User: The target is phage tail protein E.

Target sequence: MTSKATTTAHVSDAIELDSPVKRGEQTIDSLTLRKPTAGELRGVNLSDVLQLQTDALIKLIPRLSAPSLTEHEVRNMDPADLVQCGGEIAGFLLTKRAKGEAA

Starting nanobody: QLQLVESGGGLVQPGGSLRLSCAASGFAFEFSFMAWVRQPHGKGLEYIATIMFVGNLTWYSDSVKGRFTISRDNAKNTLYLQMNSLKPEDTAMYYCAKTRYARLKKGKIEYKGQGTQVTVSS

Computed backbone of the complex, before any changes:
Amino acid sequence: MTSKATTTAHVSDAIELDSPVKRGEQTIDSLTLRKPTAGELRGVNLSDVLQLQTDALIKLIPRLSAPSLTEHEVRNMDPADLVQCGGEIAGFLLTKRAKGEAA
Amino acid sequence: QLQLVESGGGLVQPGGSLRLSCAASGFAFEFSFMAWVRQPHGKGLEYIATIMFVGNLTWYSDSVKGRFTISRDNAKNTLYLQMNSLKPEDTAMYYCAKTRYARLKKGKIEYKGQGTQVTVSS
Repeated sequence: MTSKATTTAHVSDAIELDSPVKRGEQTIDSLTLRKPTAGELRGVNLSDVLQLQTDALIKLIPRLSAPSLTEHEVRNMDPADLVQCGGEIAGFLLTKRAKGEAA
Repeated sequence: QLQLVESGGGLVQPGGSLRLSCAASGFAFEFSFMAWVRQPHGKGLEYIATIMFVGNLTWYSDSVKGRFTISRDNAKNTLYLQMNSLKPEDTAMYYCAKTRYARLKKGKIEYKGQGTQVTVSS
């Protein structure tokens, strides 16, 4: 008998892109973002992430997205899609209280 | 406690204007996507407008575009909806919503207030 404990997922719900990313013949129309580790935040100011500063998101999204986006692709994202990605990342950094999840 | 409290509704004649307000508390308003949705009596929710937490990017349904303006004041934790050129078909319960996505018609409402009634009638 084998039973494994289910590990809590640190991955966002799928983000449907308003402007799909084109990569030659491939079209990326959705992505997920995972919770960053401390190492993955290297070189990125946390307050800039919480304020959705473009430079911070351009650096961080390629490290966290599936499928993995390049910085060039992130730089050219529809602003609404970029903000969606930033919102999910900021959510990983906020406590439950700040997100309003605890009564 | 998370709360969204709408106000500013009422009875108004066609062509009139109203400004709705939504006082928000219990969450980081400045990092939240916010929206107005409405529900005409006996019908489903209709998405009206969304606003990003970096305040200049907005989206409107075609039914209200050009007549309604969504705005927010992060210092006051308040969301607004300016409604001009009101029509009888705008009659509905109007709700302030905390949403997960910038575009409500694909997004999920995380929390919705109790609403404020807007009635447009001669």

Every structure and effect on binding here comes from computation, not experiment.

In the binder, Phe27 grazes target residues Arg97 to Gly100, and Phe33 rests on target Val83. Would F27L+F33H be preferred over its parent, the starting nanobody?

Model: No, the parent is predicted to bind better. The mutant has no reliable pose, though polar histidine may suit the target's valine poorly.

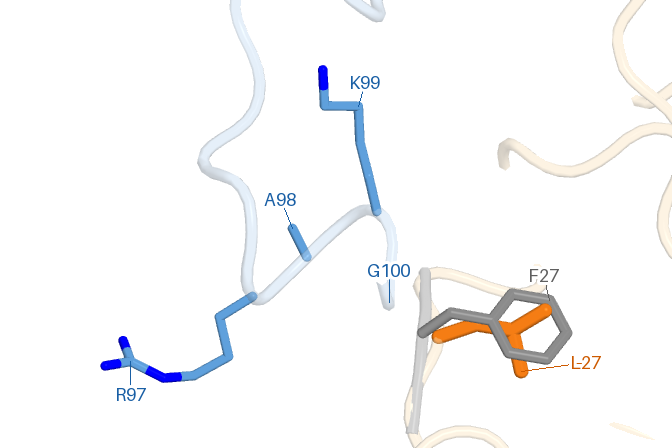
F27L overlaid on the parent's pose by target Arg97 to Gly100, with the old side chain gray, the new orange and the target blue. Here and below, any dashes link polar atoms that lie close in one sampled model; the text follows the consensus of the predictions, so the two can differ.

User: Binder Phe27, Lys98 and Lys106 only brush the target, the lysines at its Lys99 and Glu16 respectively. Which binds more tightly, F27Y+K98W+K106R or the parent?

Model: The parent, by prediction. The mutant's placement is uncertain, and such faint original contacts don't explain the loss.

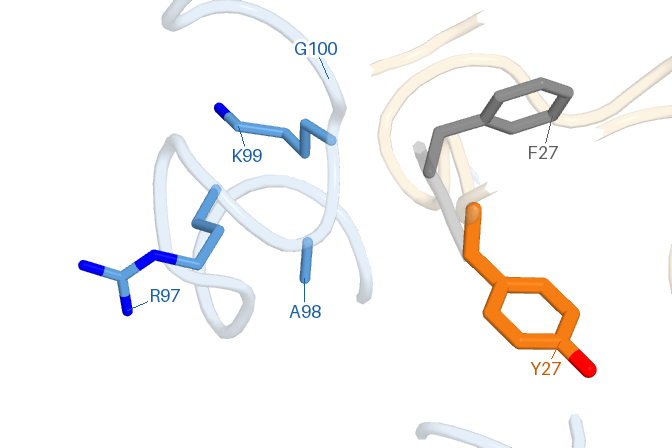
F27Y overlaid on the parent's pose, beside target Arg97 to Gly100.

User: Binder Val54 skims target Gln51, while binder Tyr101 lies against target Gln84 and hydrogen-bonds to the target backbone at Ala14. Weaker or stronger with V54T+Y101N?

Model: Predicted weaker, with no dependable pose. Asparagine may be too short to span the tyrosine's partners, but V54T could also contribute.

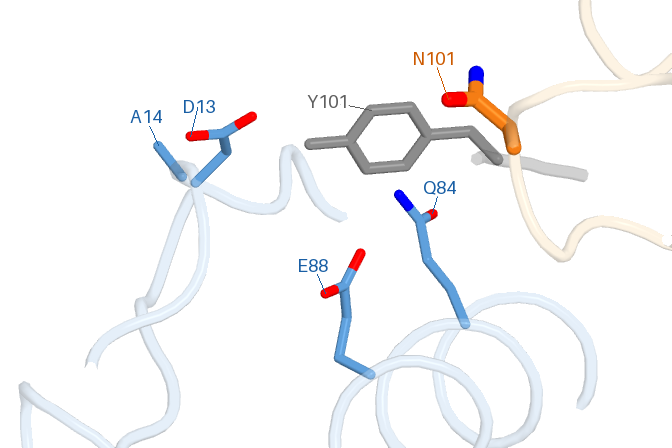
Y101N with target Asp13, Ala14, Gln84 and Glu88.

User: F31M+R100P+Y101F changes that tyrosine too, along with binder Phe31, which sits against target Leu50 and Leu94, and binder Arg100, salt-bridged to target Asp13 and Glu88. Would it be preferred?

Model: No, the parent's computed binding is better. No trustworthy pose emerges, but proline cannot form salt bridges and phenylalanine lacks tyrosine's hydroxyl, so lost polar contacts are a plausible cause.

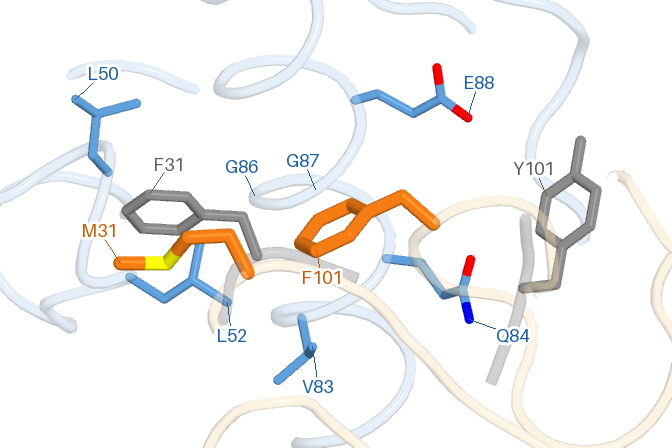
Y101F and F31M overlaid on the parent's pose, near target Leu50, Leu52, Gln84 and Glu88.

User: F27V+L57T replaces binder Phe27 and Leu57, the latter just reaching target Ala80. Does mutant or parent bind more tightly?

Model: The parent is expected to. The mutant cannot be placed reliably, and the light original contacts offer no clear reason.

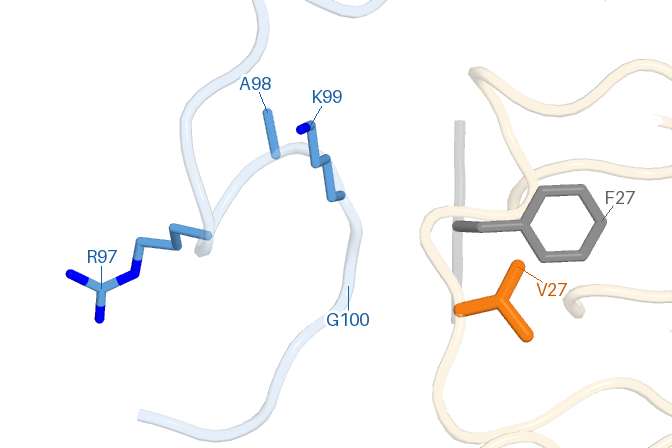
F27V beside target Arg97 to Gly100.

User: F27I+F31I removes the binder rings beside target Arg97 to Gly100 and against target Leu50 and Leu94. Weaker or stronger?

Model: Weaker in the prediction, and the pose is unresolved. Isoleucine is still hydrophobic, so size or shape may matter at one or both positions.

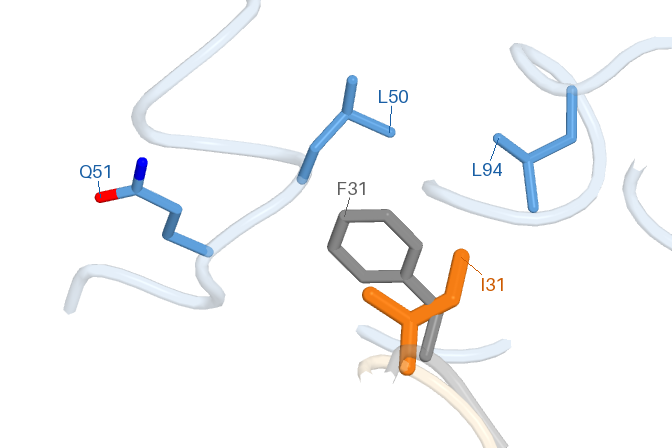
F31I overlaid on the parent's pose, with target Leu50, Gln51 and Leu94.

User: Binder Phe53 leans on target Leu52 and Gly87, binder Tyr101 engages target Ala14 and Gln84, and binder Ala102 grazes that glutamine. Would F53Y+Y101R+A102L be preferred?

Model: Yes, it is predicted to bind better and becomes the parent. Binder Tyr53 stays against target Leu52 and hydrogen-bonds to the target backbone at Leu50. Binder Arg101 keeps the old tyrosine's contacts and adds a salt bridge to target Glu88, while binder Leu102 makes a backbone hydrogen bond to target Gln84. Binder Phe33 leaves target Val83. The added polar bonds probably outweigh that loss, though no substitution can be credited alone.

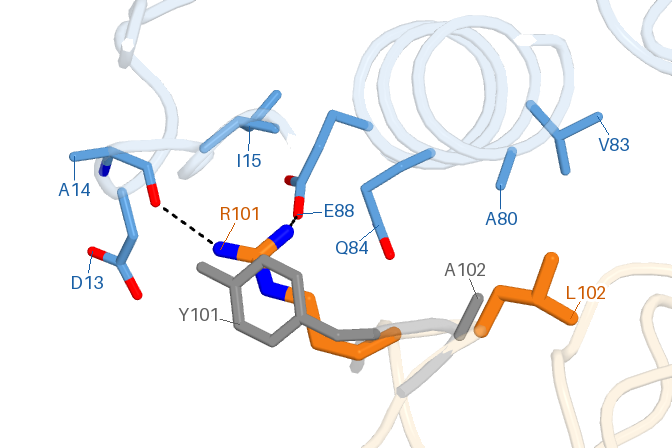
Y101R and A102L with target Asp13, Ala14, Gln84 and Glu88.

User: Binder Phe33 now rests on target Gly87, binder Phe27 still makes only glancing contact, and binder Leu102 has its bond to target Gln84. Which binds more tightly, F27N+F33L+L102S or the new parent?

Model: The parent, by a wide predicted margin. The mutant has no settled pose; shrinking three hydrophobic side chains may cost packing or loop support.

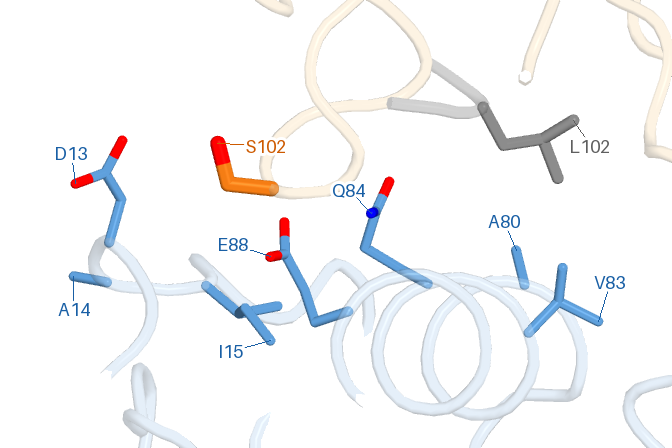
L102S overlaid on the parent's pose, near target Ala80, Val83 and Gln84.

User: F27D+K98V changes that lightly touching Phe27 and binder Lys98, now hydrogen-bonded to the backbone of target Lys99. Weaker or stronger?

Model: Much weaker, as modelled, with no credible pose. Valine's side chain cannot donate that bond, and aspartate may be a poor replacement for the ring despite the target's positive charges nearby.

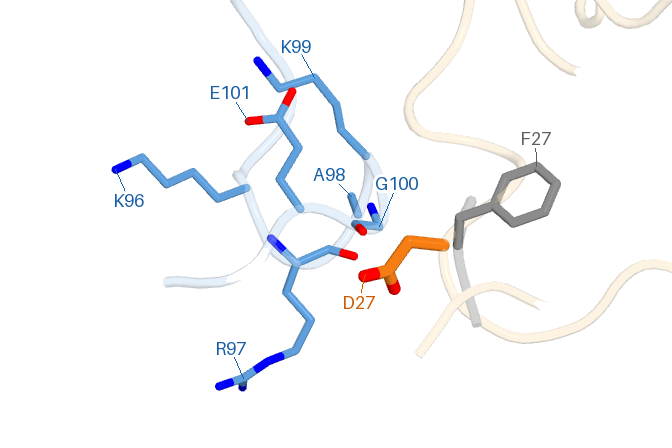
F27D overlaid on the parent's pose, beside target Lys96 to Glu101.

User: Binder Gly26 and Phe27 both brush target Arg97 and Gly100. Binder Arg100 bonds through its backbone to target Gln84 and pairs with target Glu88, but lies near the target's like-charged Lys99. Would G26I+F27H+R100L be preferred?

Model: No, predicted binding is far worse. The pose is uncertain, but any relief of repulsion seems outweighed, perhaps by losing the salt bridge, the glycine's flexibility or the phenylalanine.

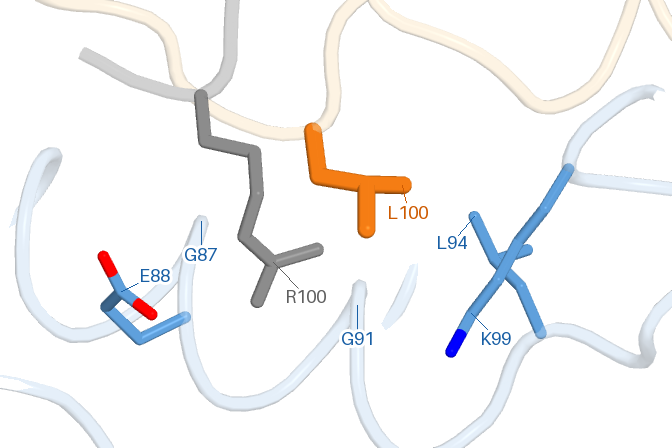
R100L with target Gly87, Glu88, Leu94 and Lys99.

User: Binder Ala28 sits against target Ala98, their backbones hydrogen-bonded, and binder Met52 contacts target Leu52 and Val83. Which binds more tightly, A28L+M52V or the parent?

Model: The mutant is predicted to, and it becomes the parent. Binder Leu28 keeps both interactions with target Ala98, and binder Val52 retains only target Val83. Binder Phe27 now settles against target Lys99, while binder Phe31 loses target Leu94. A larger residue at 28, a smaller one at 52, or both may seat the loops better.

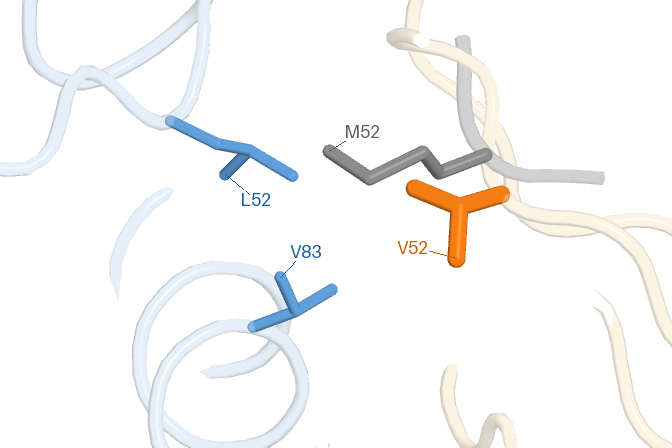
M52V with target Leu52 and Val83.

User: Binder Val52 touches target Val83, and binder Leu57 now lies against target Ala80 and Val83. Weaker or stronger with V52A+L57V?

Model: Stronger by prediction, so both substitutions carry forward. Binder Ala52 hardly reaches target Val83, binder Val57 keeps the leucine's partners, and binder Phe33 gains packing against target Val83 and Gln84. Trimming these side chains may let the ring approach the target helix.

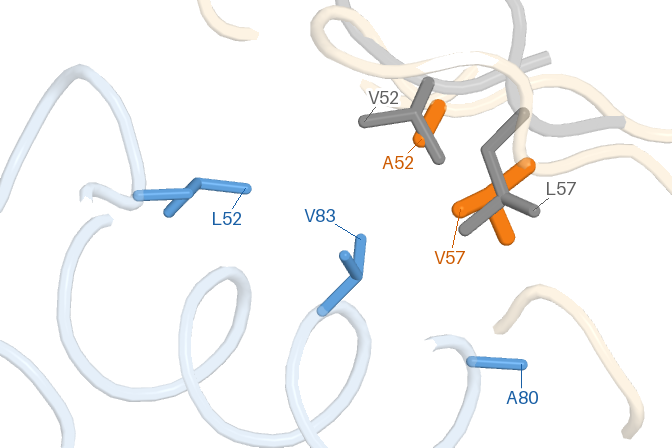
L57V and V52A with target Leu52, Ala80 and Val83.

User: Binder Phe27 rests on target Lys99, and binder Phe33 covers target Leu52, Val83, Gln84 and Gly87. Binder Arg101 bonds to the target backbone at Asp13 and Ala14, touches its Ile15 and Gln84, and pairs with its Glu88. Would F27I+F33S+R101K be preferred?

Model: No, the parent is expected to bind far better. The mutant lacks a reliable pose. Serine probably cannot fill the ring's space, and lysine keeps the charge without arginine's broad hydrogen-bonding group, but the three effects cannot be separated.

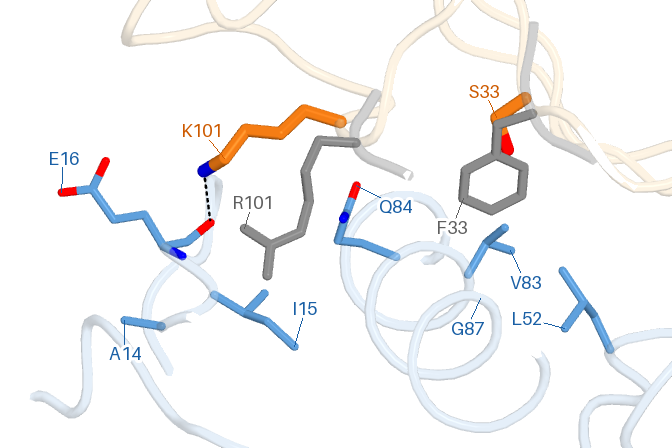
R101K and F33S with target Ala14, Ile15, Leu52, Val83 and Gln84.

User: Binder Arg100 still engages target Gln84 and Glu88, and binder Arg103 lies against target Asp18 in a salt bridge. Which binds more tightly, R100S+R103G or the parent?

Model: The parent, by a large computed margin. Binder Ser100 keeps the backbone bond to target Gln84, but binder Gly103 makes no lasting contact. Losing both salt bridges is the likely cause, even though binder Glu110 no longer sits near the target's like-charged Glu101.

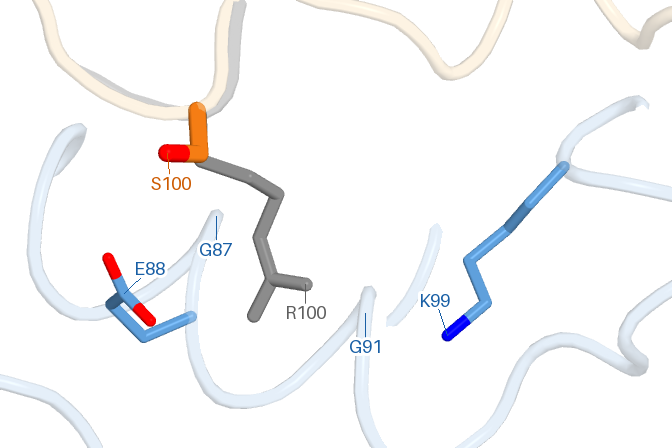
R100S with target Gly87, Glu88, Gly91 and Lys99.

User: Binder Leu28 holds target Ala98, while binder Tyr53 bonds to the backbone of target Leu50 and touches target Leu52. Weaker or stronger with L28I+Y53W?

Model: Predicted weaker. Those interactions all persist, and binder Trp53 even adds target Gly87 and Ala90, so the contacts don't explain the result. Tryptophan's bulk or isoleucine's branching near the backbone might introduce strain.

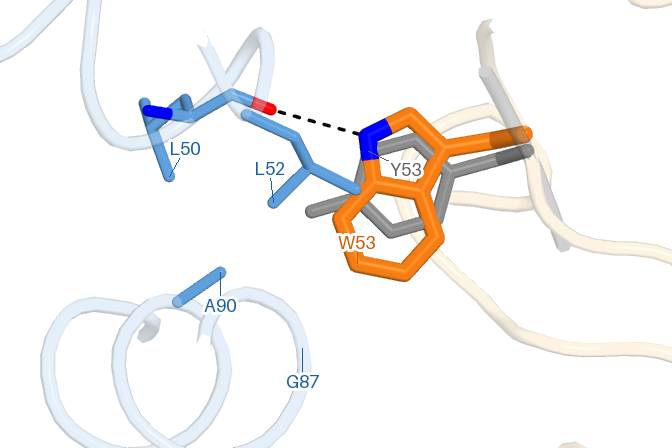
Y53W with target Leu50, Leu52, Gly87 and Ala90.

User: Y53A+R100Q+R103F replaces that tyrosine and the binder arginines paired with target Glu88 and Asp18. Would it be preferred?

Model: No, modelled binding is much worse, with no dependable pose. Removing two positive charges along with the tyrosine's ring and hydroxyl probably loosens several anchors at once.

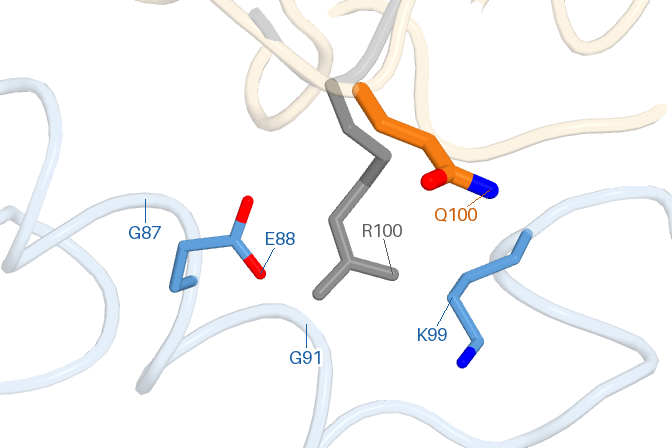
R100Q overlaid on the parent's pose, with target Gly87, Glu88, Gly91 and Lys99.

User: Which design is best overall?

Model: The one carrying A28L+M52A+F53Y+L57V+Y101R+A102L. It is predicted to bind far better than the starting nanobody, and its interface is modelled with confidence.

Final sequence: QLQLVESGGGLVQPGGSLRLSCAASGFLFEFSFMAWVRQPHGKGLEYIATIAYVGNVTWYSDSVKGRFTISRDNAKNTLYLQMNSLKPEDTAMYYCAKTRRLRLKKGKIEYKGQGTQVTVSS

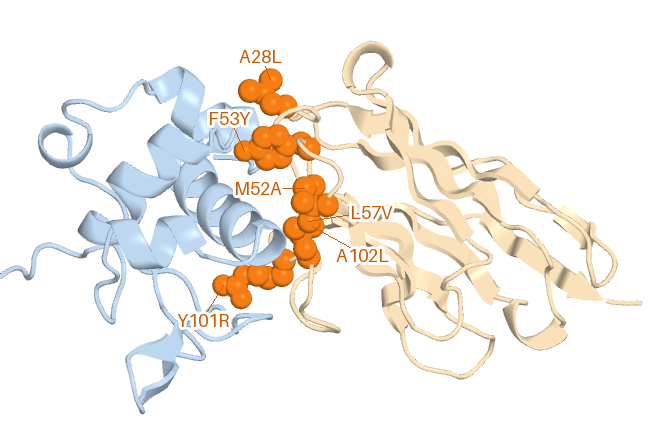
The final complex, with the target pale blue, the binder pale orange and side chains that differ from the start as orange spheres.

User: What does this target want from a binder?

Model: The predictions favor positive charge facing its acidic residues: binder Arg100 and Arg101 at target Glu88, binder Arg103 at target Asp18, and binder Lys108 at target Asp13. They also favor hydrogen bonds to the target backbone, supplied by binder Leu28, Tyr53, Lys98 and Arg101, and bonds from the binder backbone at 100 and 102 to target Gln84.

For packing, they favor aromatic rings with small neighbours. Binder Phe33 and Tyr53 meet target Leu52, and in the final model binder Phe31 again touches both target Leu50 and Leu94. Compact binder Ala52 and Val57 appear to leave the ring at 33 room against target Val83.

They argue against removing the arginines, shrinking the rings, or combining Ile28 with Trp53 in the binder. Binder Phe27 also looks worth keeping, since every mutant replacing it fares worse. Each mutant changes several residues, however, so these preferences are inferences from combinations.